Student: A tryptophan sits among other aromatic residues at this site on a SAM-dependent methyltransferase from Euryarchaeota. The target sequence is: MEEQPDVITAIQCHHYLSREDRAKATAVCYNLLKEGGVYITFENIRPLTEEGIILGKRYWHNFQVVHGRTEEEIEENLKRFDTEYFPITVEEHLKLLRETGFRTVELFWYSYMQAGFYCIK

The starting minibinder, 89 residues long, is: MRFEDLGRLPPGRYLVYMFLDDGRVVVAPVRVDDDGRVVPDPSSPYTQEEIRELFDRVEGMILVFYRDSISPDDVERIIDFILDLYGFR

How does it approach that tryptophan?

Tutor: Binder L83, on helix 3, rests against it, at target W109. Binder strand 4 pairs with the target's D6 to I11 stretch. All structures and binding effects here are predicted by computation, not measured. Each variant mutates the binder and is compared with the reference, the best design so far.

Student: What does V75F do in helix 3?

Tutor: Predicted affinity falls. Valine touches target Y118; phenylalanine adds target I40, but binder E59 loses its links to target Y16 and R80. The ring may crowd the helix.

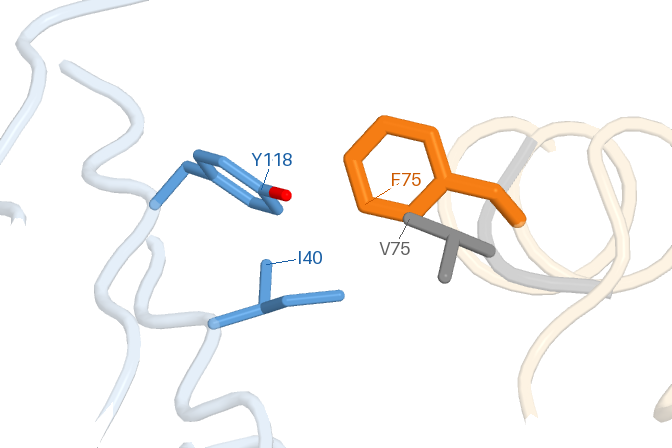
V75F beside target I40 and Y118, with the old side chain gray, the new one orange and target residues blue. These views use one predicted model apiece and draw its polar contacts as dashes; some don't hold up in repeat predictions, and the text doesn't count them.

Student: And F19L, Y66M and F81Q together?

Tutor: That variant ranks worse. Residue 19, in strand 1, trades target C13 for Y16, methionine in strand 4 drops target Q4, and glutamine in helix 3 gives up a faint contact with target I11. The blame cannot be divided.

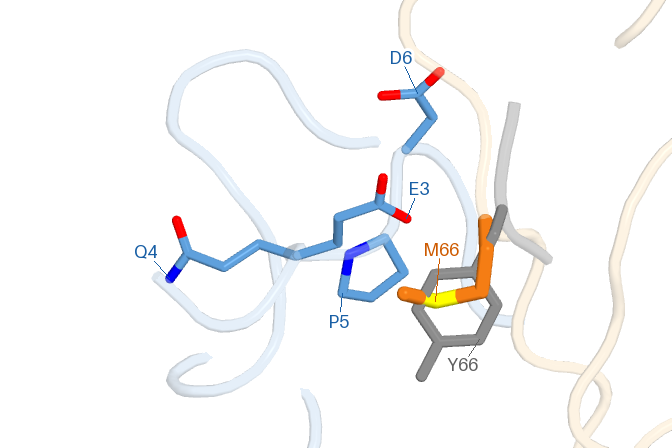
Y66M with target E3, Q4, P5 and D6.

Student: What about I62F, F88E and R89L?

Tutor: Predicted binding is reduced. The strand 4 ring adds target H14 and C29 to A10 and C13. In the tail, glutamate grazes target R69 and leucine meets target Q12 and R69. These added contacts don't explain the loss.

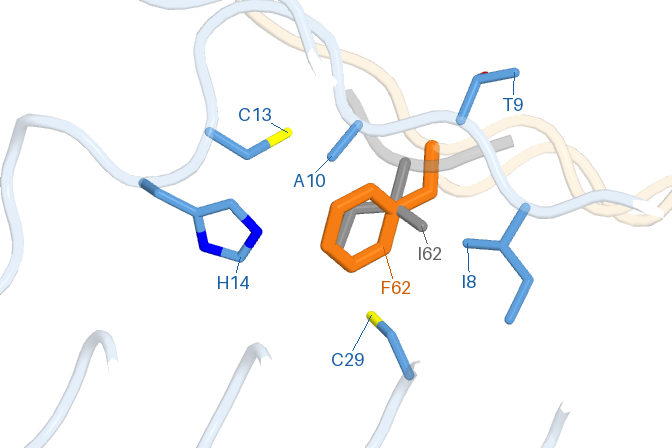
I62F among target I8, T9, A10, C13, H14 and C29.

Student: Y66F alone?

Tutor: Predicted binding is essentially unchanged. Either ring lies against target E3, Q4 and P5, so the hydroxyl seems dispensable. The reference keeps tyrosine.

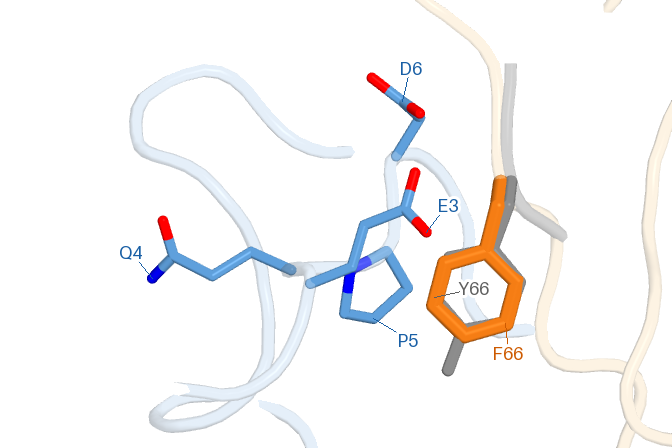
Y66F alongside target E3, Q4, P5 and D6.

Student: How does G87A fare, just after helix 3?

Tutor: The modelled interaction gets stronger, and this becomes the reference. Glycine skims target F63, and alanine also brushes target Q114. So little contact is added that a less flexible backbone may be the explanation.

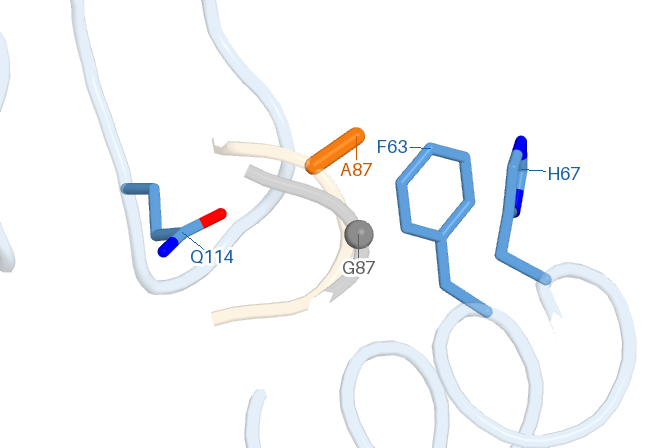
G87A near target F63, H67 and Q114.

Student: What about F19L, R67Y and R89I?

Tutor: Predicted affinity falls sharply. L19 again swaps target C13 for Y16. Tyrosine, in the loop after strand 4, keeps the backbone hydrogen bond to target D6 and leans on it, while I89 engages target Q12 and R69. Binder L83 loses target F108. Removing positive charge near D6 could contribute, but no mutation is isolated.

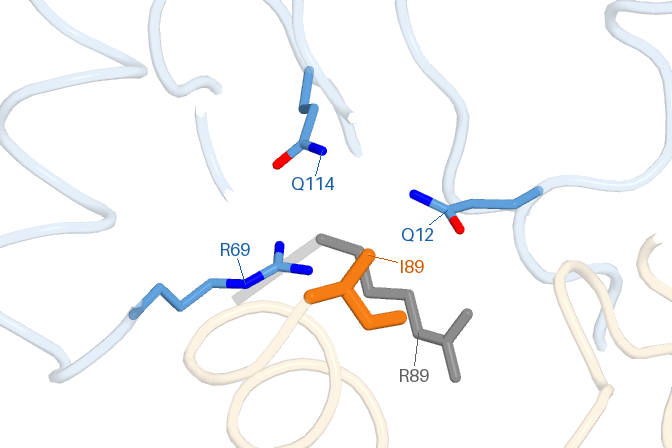
R89I with target Q12, R69 and Q114.

Student: And L83F?

Tutor: It underperforms in silico. Like leucine, phenylalanine contacts target F42, F108 and W109. The partners don't explain the drop, though a rigid ring may fit less comfortably.

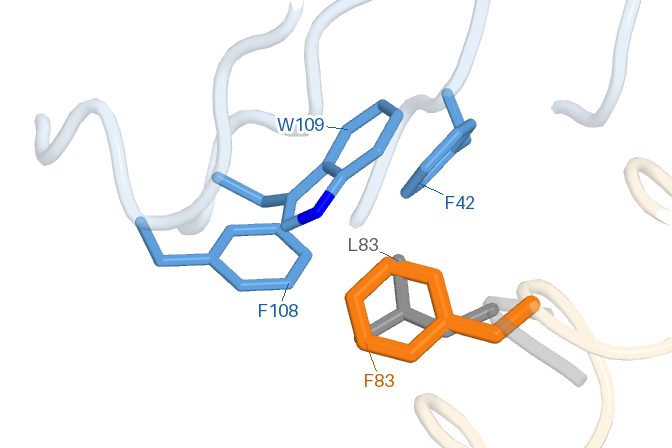
L83F facing target F42, F108 and W109.

Student: E59R, L63G and F88G in combination?

Tutor: The variant ranks far worse. In strand 4, arginine touches target Y16 but forfeits the hydrogen bond to it and the salt bridge with target R80, whose charge it now shares. G63 still bonds to target T9 through its backbone, and G88 loses a faint contact with target Q64. The glycines might also loosen the fold.

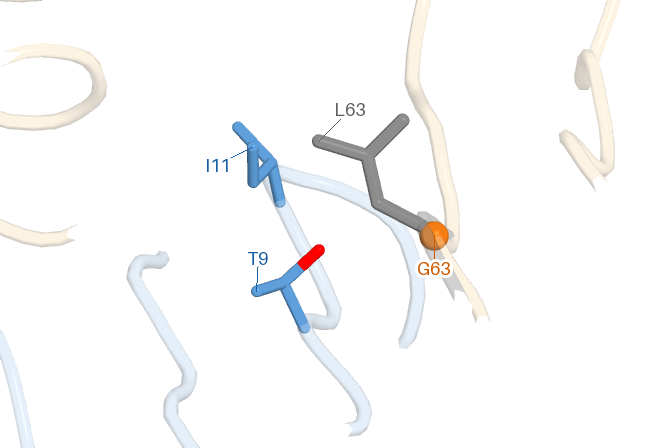
L63G opposite target T9 and I11.

Student: What does L83W do?

Tutor: Predicted binding is greatly reduced. Tryptophan retains target F108 and W109 but loses F42. Since phenylalanine also hurts, though less, space here appears limited.

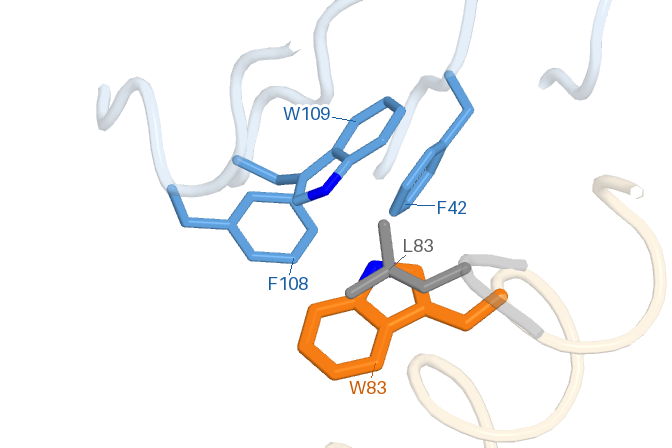
L83W with target F42, F108 and W109.

Student: And L63G, Y66R and F88G?

Tutor: This ranks far worse, and the model finds no reliable placement for the binder, so new contacts cannot be read. The reference has L63 paired with target T9, Y66 against target E3 to P5, and F88 near target Q64. Both variants carrying this glycine pair do badly, which casts suspicion on it without proof.

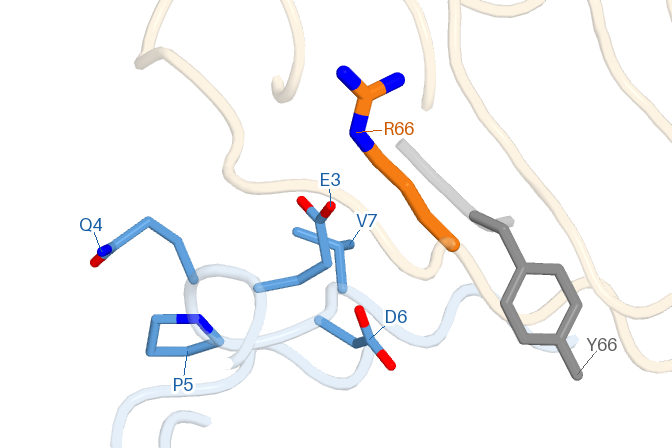
Y66R and target E3, Q4, P5, D6 and V7.

Student: R67N by itself?

Tutor: The modelled interaction weakens. The backbone hydrogen bond to target D6 survives, but the positive charge beside that aspartate is gone, a plausible cost. Binder L83 also loses target F108, while binder Y86 gains hydrogen bonds.

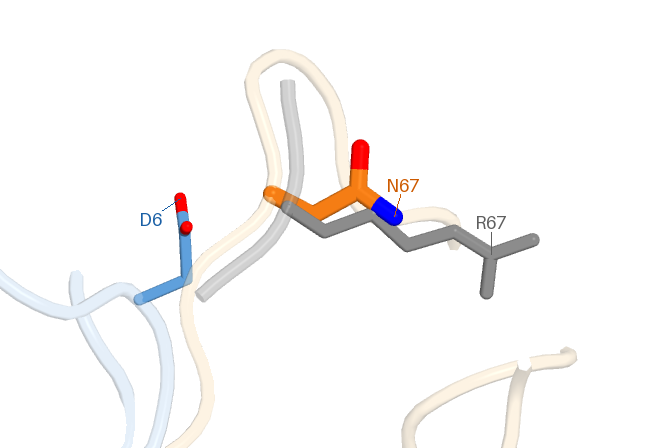
R67N next to target D6.

Student: How about I79T in helix 3?

Tutor: Predicted affinity drops steeply. Isoleucine touches target F108; threonine meets target F42 instead, and the binder shifts. Binder L83 loses both rings, and binder Y86 leaves target I11. A smaller, polar side chain probably seats the helix poorly on this oily surface.

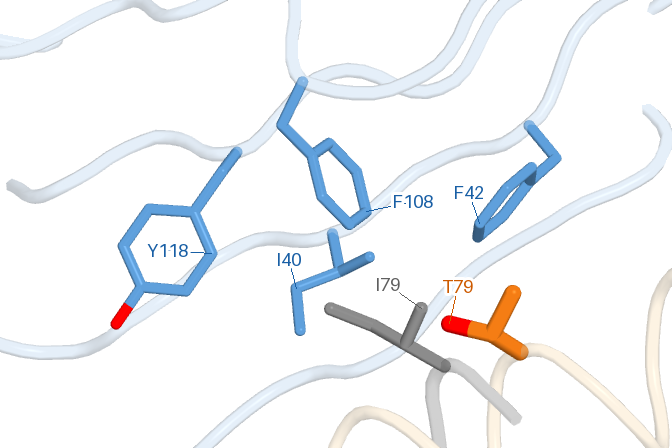
I79T amid target I40, F42, F108 and Y118.

Student: And Y86F, at the end of that helix?

Tutor: Predicted binding is improved, giving a new reference that also carries G87A. The ring keeps target I11, Q12 and F42, and its backbone gains a hydrogen bond to target Q114. Shedding the hydroxyl may avoid the cost of burying a polar group.

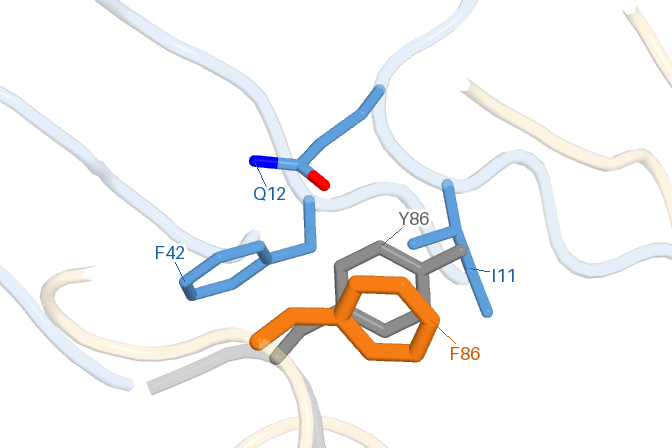
Y86F beside target I11, Q12 and F42.

Student: What about R67K?

Tutor: It ranks about the same, so arginine stays in the reference. Lysine preserves the backbone bond to target D6 and the positive charge, consistent with charge mattering here.

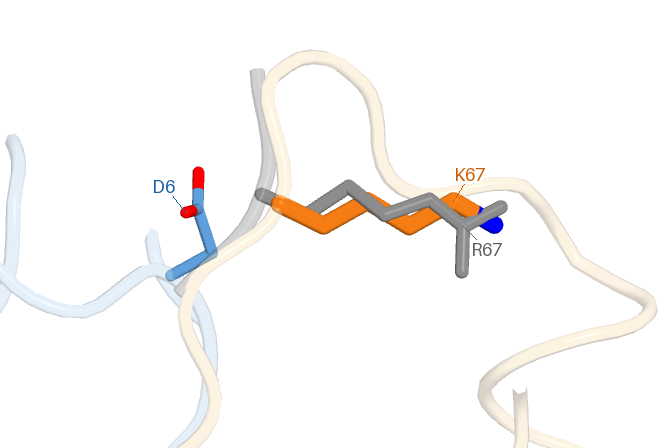
R67K near target D6.

Student: F65L, R67L and I82K together?

Tutor: Predicted affinity falls. L65 maintains the strand pairing with target D6 and V7, and L67 touches D6 but is uncharged. In helix 3, K82 gives up target T9, reaches target W109 and hydrogen-bonds to target Q114, yet brings charge beside hydrophobic target I11 and F42. Either change in charge could be responsible.

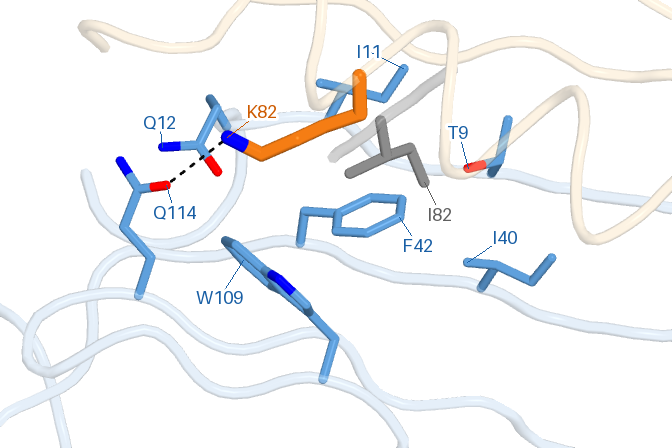
I82K with target T9, I11, Q12, I40, F42, W109 and Q114.

Student: And F19L, V64L and R67K?

Tutor: This outperforms the reference in silico and replaces it. L19 now touches both target C13 and Y16, L64 in strand 4 keeps target P5 and I8, and K67 retains its bond to target D6. Binder L63 gains side-chain contact with target T9, though binder L83 loses target F42. R67K alone is neutral and F19L also appears in poorer variants, so V64L is a candidate, but the gain belongs to the set.

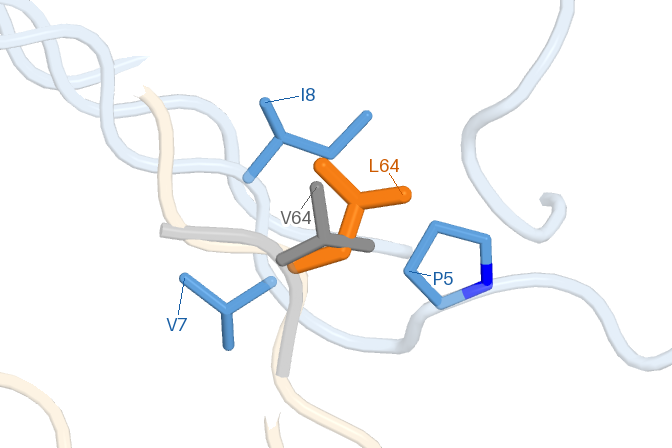
V64L against target P5, V7 and I8.

Student: What does F65I do?

Tutor: Predicted binding hardly moves, and the mutation is not kept. Isoleucine still touches target V7 and pairs with target D6 and V7 through its backbone, which suggests the ring is optional.

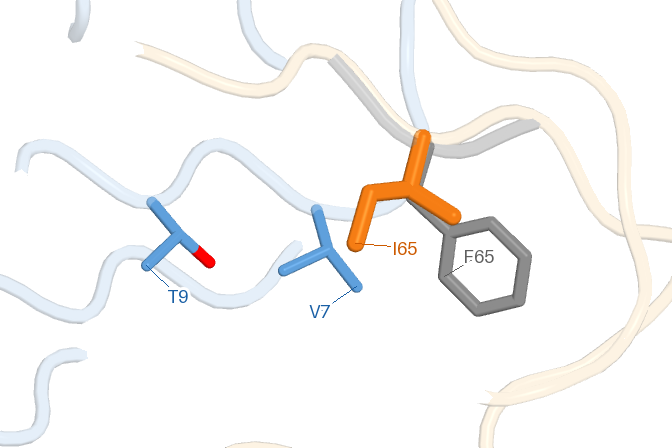
F65I across from target V7 and T9.

Student: And E59W?

Tutor: It ranks roughly level, and the reference stands. Tryptophan lies against target Y16, replacing the hydrogen bond to it and the salt bridge with target R80. Aromatic contact may offset the lost polar links.

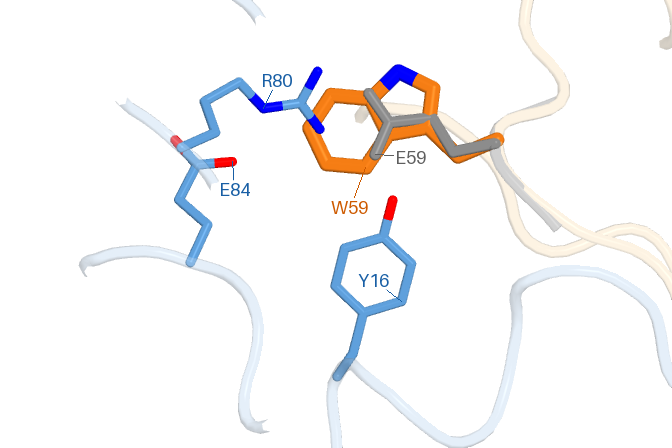
E59W with target Y16, R80 and E84.

Student: Which design is best overall?

Tutor: The one carrying F19L, V64L, R67K, Y86F and G87A. It ranks far better than the start, with a confidently predicted interface. Its sequence is: MRFEDLGRLPPGRYLVYMLLDDGRVVVAPVRVDDDGRVVPDPSSPYTQEEIRELFDRVEGMILLFYKDSISPDDVERIIDFILDLFAFR

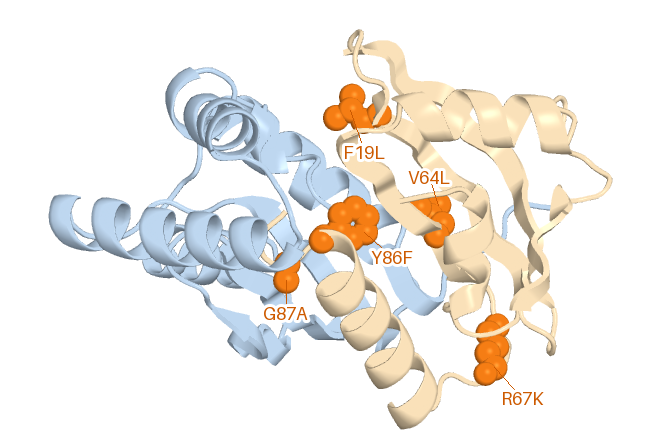
The final complex, with the target pale blue, the binder pale orange and side chains that differ from the start as orange spheres.

Student: So what does this target want?

Tutor: The predictions favor a paired strand beside a hydrophobic helix. Binder residues 61, 63 and 65 supply backbone hydrogen bonds along target D6 to I11, with leucine at 64 against target P5 and I8. Position 65 accepts phenylalanine or isoleucine, 66 either tyrosine or phenylalanine, and 67 prefers a positive charge near target D6. Glutamate or tryptophan serves at 59.

On the helix, they favor aliphatic binder residues V75, I79, I82 and L83 against target Y118, F108, F42 and W109, followed by phenylalanine at 86 and alanine at 87. In the final model, binder F88 also nestles among target Y59, W60, F63 and W109, although no variant tests it alone.

They disfavor rings at 75 or 83, threonine at 79 and asparagine at 67. Lysine at 82 and glycines at 63 and 88 look risky too, but that evidence comes only from combined mutations.